A binder for this site on a Fido domain-containing protein from Bacillales has to cover aromatic and aliphatic side chains on a mostly helical surface while accommodating the glutamates, lysines and arginine among them. All structures and outcomes here are a structural model's predictions, plausible but untested by experiment.

Target: MTRFLTEKEIIFLNALLIEKYTPGEQKGVKSPELLNSAVNRPKQSAFGQDAYPTLWLKAAALYASLCQNHPFHNANKRTGFAAMKQFLWLNGYRFAASEKEAEDYTVKVVTDKPSIEEIAMWIERWAEKR

Starting minibinder, the first baseline: MKRFVKLSPEDLKMMFSMIEELREEFLNASLSRVRQLLFDMFDYNEDSDEEIEELRELFKEYLKSK

The predicted pose of the binder on its target:
Amino acid sequence: MTRFLTEKEIIFLNALLIEKYTPGEQKGVKSPELLNSAVNRPKQSAFGQDAYPTLWLKAAALYASLCQNHPFHNANKRTGFAAMKQFLWLNGYRFAASEKEAEDYTVKVVTDKPSIEEIAMWIERWAEKR
Amino acid sequence: MKRFVKLSPEDLKMMFSMIEELREEFLNASLSRVRQLLFDMFDYNEDSDEEIEELRELFKEYLKSK
């Protein structure tokens, strides 16, 4: 059964990342509606079928939503990547891309807005069973 | 990076909720293994061996209080 991240867990990741990388930036939620939407997107179903039926598609939906829709005051890209990585970890996978690979791809997610399917393929490529 | 033993009680509770499924390993593995787990999950590598033992004690208290 898939373990999904909660809003509170993602808020914690945002605070941790701001403390680590950009202390002094405002922590926390700018749009509660957008955070709720991002957290629930991986769980969506239509016509009795999951909109994101694989672990990779679920991770991609969460990652893209956080990075692109900016539910937090700051660190939305870092938070989106960290949330995706944590989601994989809680579901039995480590994410093995180098820091540079991940940074470059996260910029691409925001600038080029690849399809969720493309993002899921990238996630699966770097995921390793732990 | 800030040391985990100095997180607020609320932040510690959230961190512990994320590692709860790994309770057996977090409580019982070697300190080097626990350090590797924290690094893998949170990119964490700053606490001393003594501070990691303190985290174990705090986690035990968390598990009792649930």
């Amino acid at each position: 059964m898939t373990r999904f991240l909660t809003e509170k867990e993602i808020i914690f990741l945002n605070a941790l990342l701001i403390e680590k990388y950009t202390p002094g930036e405002q922590k926390g939620v700018k749009s509660p509606e957008l955070l709720n939407s991002a957290v629930n997107r991986p769980k969506q179903s239509a016509f009795g079928q999951d909109a994101y039926p694989t672990l990779w598609l679920k991770a991609a939906a969460l990652y893209a939503s956080l990075c692109q829709n900016h539910p937090f005051h700051n660190a939305n890209k870092r938070t989106g990547f960290a949330a995706m990585k944590q989601f994989l970890w809680l579901n039995g996978y480590r994410f093995a891309a180098s820091e540079k690979e991940a940074e470059d791809y996260t910029v691409k997610v925001v600038t080029d807005k690849p399809s969720i399917e493309e993002i899921a393929m990238w996630i699966e490529r770097w995921a390793e069973k732990r | 990076m800030k040391r985990f033993v100095k997180l607020s009680p609320e932040d510690l509770k959230m961190m512990f909720s994320m590692i709860e499924e790994l309770r057996e390993e977090f409580l019982n593995a070697s300190l080097s293994r626990v350090r590797q787990l924290l690094f893998d999950m949170f990119d964490y590598n700053e606490d001393s061996d003594e501070e990691i033992e303190e985290l174990r004690e705090l986690f035990k208290e968390y598990l009792k209080s649930k």

## Pro46

For binding the target, proline in place of the binder's Glu46 is predicted to be highly beneficial. The loop glutamate has no steady partner, and proline only grazes target Lys20. The pose shifts, however: binder Met15 reaches target Leu16, and the Ser8 backbone hydrogen-bonds to target Glu19, although binder Asp11 also ends up near that acid. Proline may act indirectly by restricting the loop. This mutant becomes the baseline.

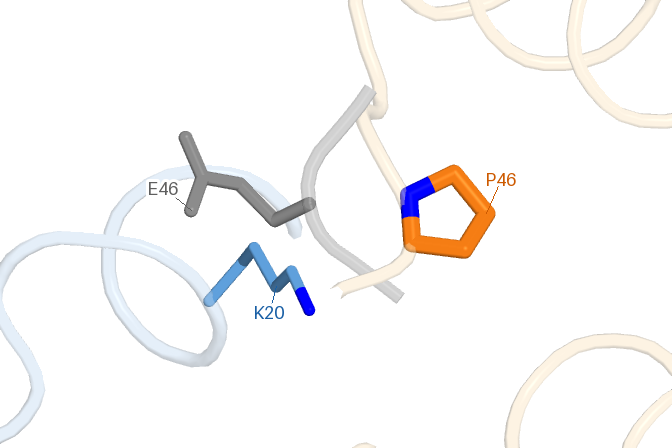
Proline (orange) in place of Glu46 (gray) near target Lys20 (blue), with the old binder laid onto the new pose. Throughout, dashed lines are the polar contacts of just the one model drawn; a bond that most other predictions lack is treated as absent in the text.

## Asp45

Per the model, aspartate in place of binder Asn45 moves binding neither up nor down. This loop residue loses its hydrogen bond to target Glu99 but keeps its backbone bond to Tyr21, suggesting that the side-chain bond is dispensable. The baseline stands.

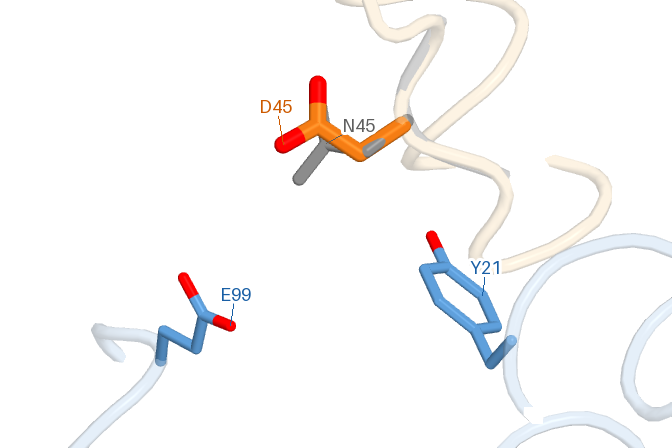
Aspartate in place of Asn45, with target Tyr21 and Glu99.

## Ile42

Computationally, the binder carrying isoleucine in place of Phe42 binds far less favorably than the baseline. On helix 3, phenylalanine touches target Phe12, Leu13 and Leu16, whereas isoleucine misses Phe12. Backbone hydrogen bonds to target Glu19 and Gln86 also disappear, despite some new packing elsewhere. The beta-branched shape may fit poorly, and the mutation is dropped.

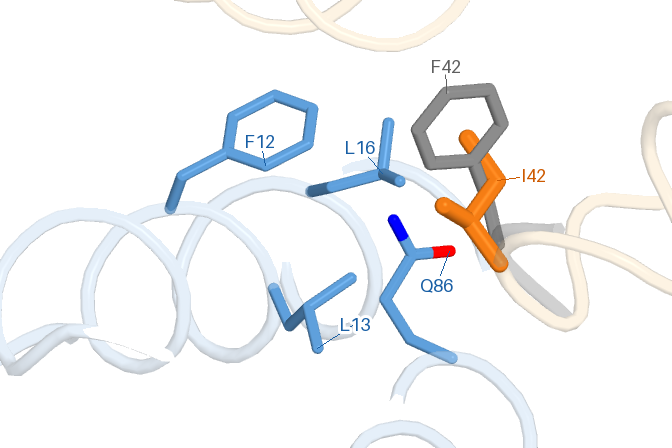
Isoleucine in place of Phe42, with target Phe12, Leu13, Leu16 and Gln86.

## Pro7

With proline in place of binder Leu7, the modelled complex weakens greatly. The loop leucine rests against target Leu16, while the mutant cannot be placed reliably on the target. Lost packing or a constrained backbone could be responsible. Leucine stays.

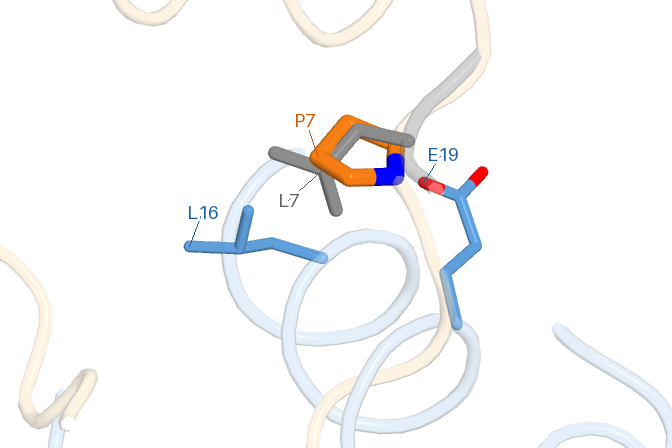
Proline in place of Leu7, laid onto the earlier pose, with target Leu16 and Glu19.

## Val11

The mutant with valine in place of Asp11 is expected to bind more strongly than the baseline. On binder helix 1, aspartate touches target Phe12 and holds its negative charge close to Glu19. Valine keeps both neighbors and adds target Ala15 and Leu16. Relief of repulsion and broader packing are both plausible causes. This mutant, which retains Pro46, becomes the baseline.

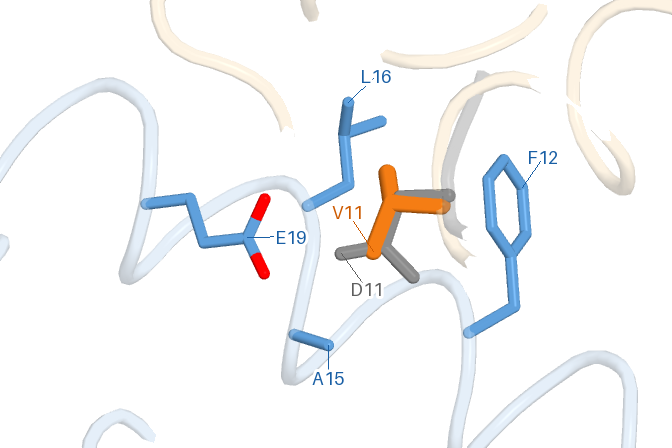
Valine in place of Asp11, with target Phe12, Ala15, Leu16 and Glu19.

## Phe7

As far as predicted binding goes, phenylalanine in place of binder Leu7 is detrimental. The binder adopts a different pose, with the ring against target Glu9 and Phe12 instead of leucine's partner, Leu16. The original arrangement may not accommodate the larger side chain. The baseline keeps leucine.

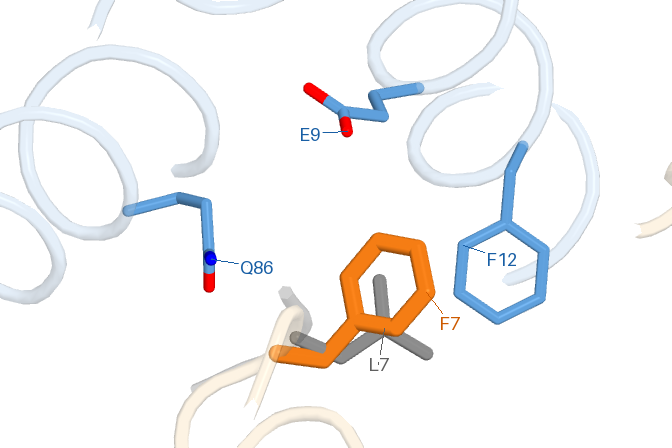
Phenylalanine in place of Leu7, with target Glu9, Phe12 and Gln86 and the old binder laid onto the new pose.

## Gln51

Modelled binding stays level with the baseline with glutamine in place of binder Glu51. The salt bridge from helix 4 to target Lys20 fades to a glancing contact, and binder Asn45 loses hydrogen bonds. New packing against target Glu9 and Leu13 may compensate, or the bridge may contribute little. Glutamate is retained.

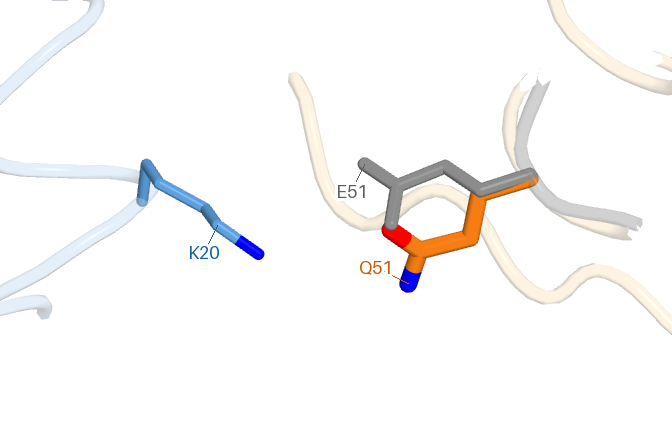
Glutamine in place of Glu51, with target Lys20.

## Lys14

In the calculation, the binder carrying lysine in place of Met14 binds comparably to the baseline. Methionine on helix 1 lies against target Glu9 and Phe12. Lysine keeps only Phe12, presumably through its hydrocarbon stem, and forms no salt bridge with Glu9. The mutation is not kept.

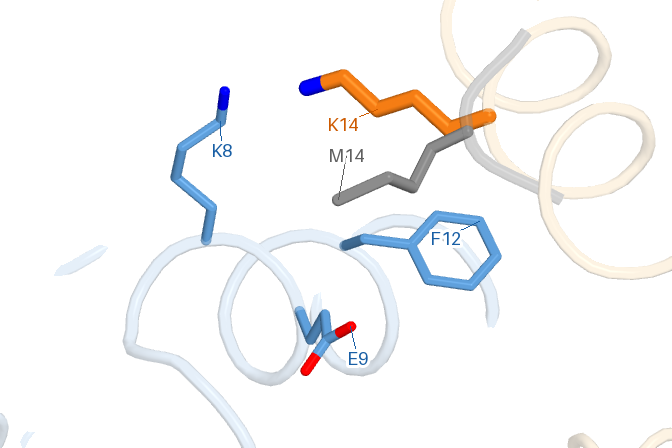
Lysine in place of Met14, with target Lys8, Glu9 and Phe12.

## Asn47

With asparagine in place of binder Asp47, the complex is predicted to hold as before. The loop aspartate forms a salt bridge with target Lys20, which the neutral amide merely brushes. Binder Glu51 also pairs with that lysine in the baseline, so either acid may suffice. Aspartate stays.

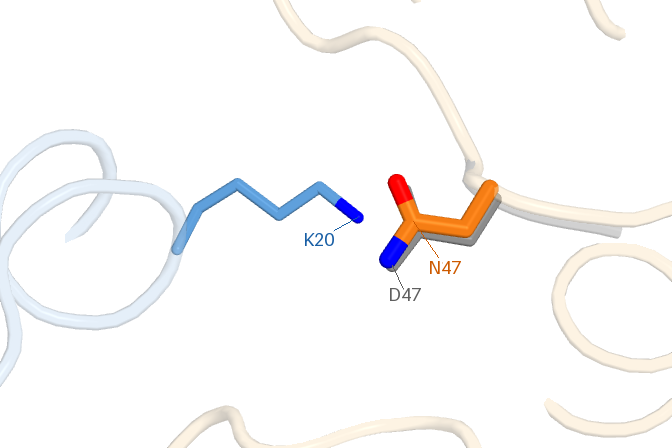
Asparagine in place of Asp47, with target Lys20.

## Arg14

The mutant with arginine in place of binder Met14 is expected to bind as strongly as the baseline. Like lysine, arginine keeps target Phe12 and loses Glu9. A long side chain seems adequate here, with no evident reward for positive charge. Methionine remains.

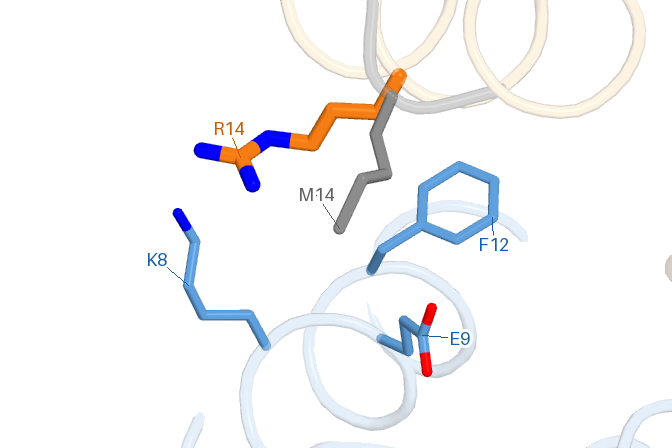
Arginine in place of Met14, with target Lys8, Glu9 and Phe12.

## Leu42

For computed binding, leucine in place of binder Phe42 is neutral. Leucine preserves the packing against target Phe12 and Leu16, although binder Met41 and Asn45 lose hydrogen bonds. The contrast with isoleucine, tested on an earlier baseline, suggests that reaching Phe12 matters more than aromaticity. Phenylalanine is retained.

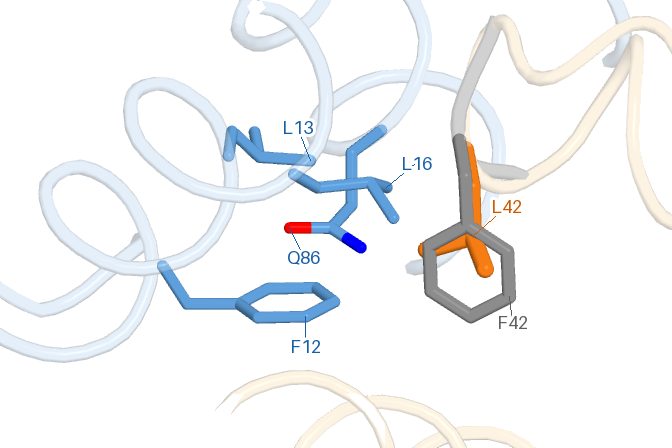
Leucine in place of Phe42, with target Phe12, Leu13, Leu16 and Gln86.

## Glu45

According to the model, binding neither rises nor falls with glutamate in place of binder Asn45. The hydrogen bond to target Glu99 gives way to a close approach of like charges, but backbone bonds to target Lys20 and Tyr21 persist. As with aspartate, the backbone appears to matter more than the side chain. The baseline is unchanged.

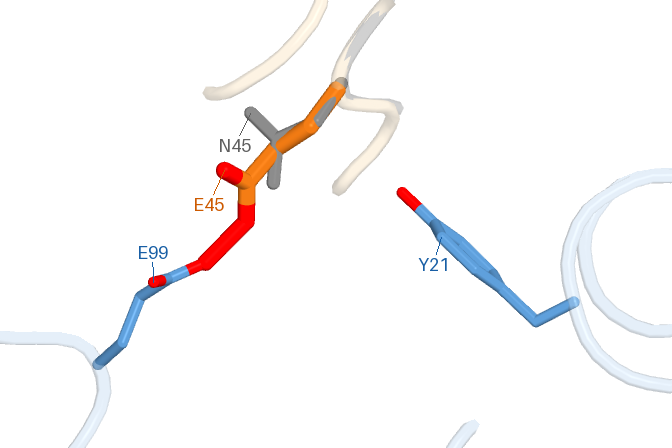
Glutamate in place of Asn45, with target Tyr21 and Glu99.

## Thr11

Computationally, the binder with threonine in place of Val11 binds on a par with the baseline. Similar in shape, threonine keeps target Phe12, Leu16 and Glu19, loses Ala15, and adds a hydrogen bond to Glu19. This suggests that aspartate's drawback is its charge more than its polarity. Valine stays.

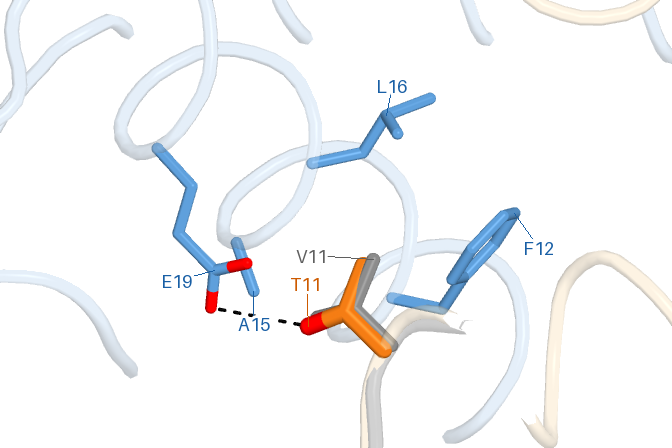
Threonine in place of Val11, with target Phe12, Ala15, Leu16 and Glu19.

## Ser43

With serine in place of binder Asp43, the modelled complex remains about as stable. The loop aspartate touches target Phe81 and Ala82 and forms a salt bridge with Lys85. Serine trades these for a hydrogen bond to Lys85 and a backbone bond to target Tyr21, apparently an even exchange. It is not adopted.

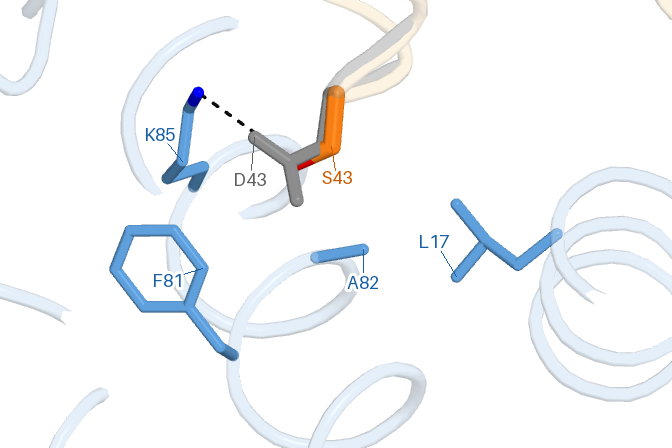
Serine in place of Asp43, with target Leu17, Phe81, Ala82 and Lys85.

## Leu43

The mutant with leucine in place of binder Asp43 is predicted to bind about as tightly as the baseline. Leucine forgoes the salt bridge but nestles against target Leu17, Phe81, Ala82 and Lys85, with a backbone bond to Tyr21. Contacts lost by binder Met14, Met15 and Phe39 may offset these gains. Aspartate remains.

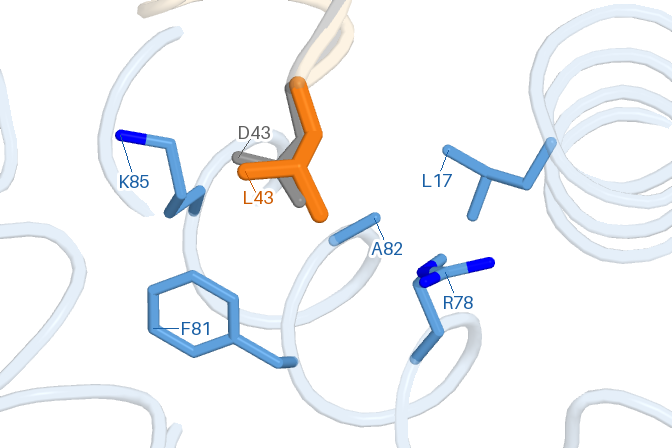
Leucine in place of Asp43, with target Leu17, Arg78, Phe81, Ala82 and Lys85.

## Lys40

Where predicted binding is concerned, lysine in place of binder Asp40 is detrimental. On helix 3, aspartate lies against target Trp89 and forms a salt bridge with Arg94. Lysine keeps Trp89 and hydrogen-bonds to the backbone of target Phe95, which apparently cannot make up for the lost pairing with arginine. The mutation is dropped.

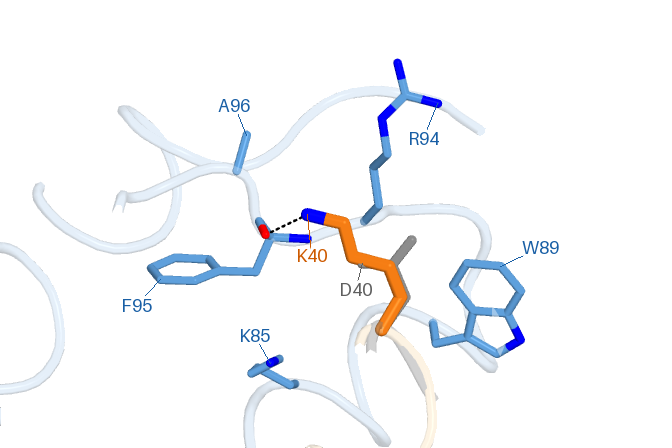
Lysine in place of Asp40, with target Lys85, Trp89, Arg94, Phe95 and Ala96.

## The resulting design

The best design overall carries proline in place of Glu46 and valine in place of Asp11. It ranks far above the start in predicted binding, and its interface is modelled with confidence.

Final sequence: MKRFVKLSPEVLKMMFSMIEELREEFLNASLSRVRQLLFDMFDYNPDSDEEIEELRELFKEYLKSK

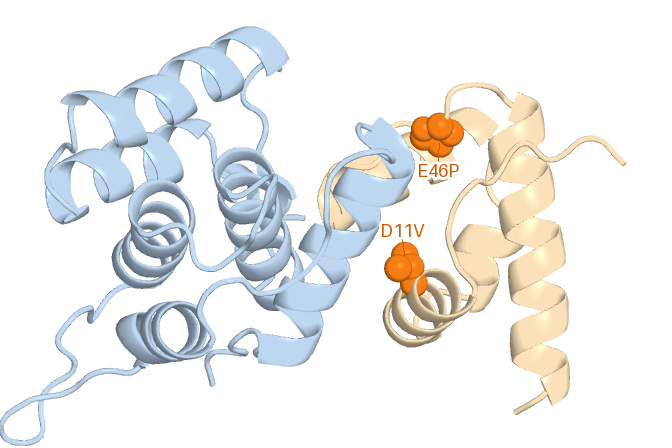
The final complex, with the target pale blue, the binder pale orange, and binder Val11 and Pro46 as orange spheres.

The predictions favor well-fitted nonpolar cover over target Phe12 and Leu16, supplied by binder Leu7, Val11, Met14, Met15, Met18, Phe42 and Tyr44. Shape appears to count: position 7 prefers leucine to proline or phenylalanine, and position 42 accepts phenylalanine or leucine but fares badly with isoleucine. Position 11 is best served by a small, uncharged residue such as valine or threonine, avoiding an acid beside target Glu19.

Binder Leu37, Asp40 and Met41 cover target Trp89, and the model favors keeping the acid at position 40 paired with target Arg94 over reversing its charge. In the following loop it favors proline at 46, probably for backbone shape. Binder positions 14, 43, 45, 47 and 51 tolerate the charge changes tried, one at a time, and offer the most apparent freedom, provided the nonpolar packing and the pairing with target Arg94 are preserved.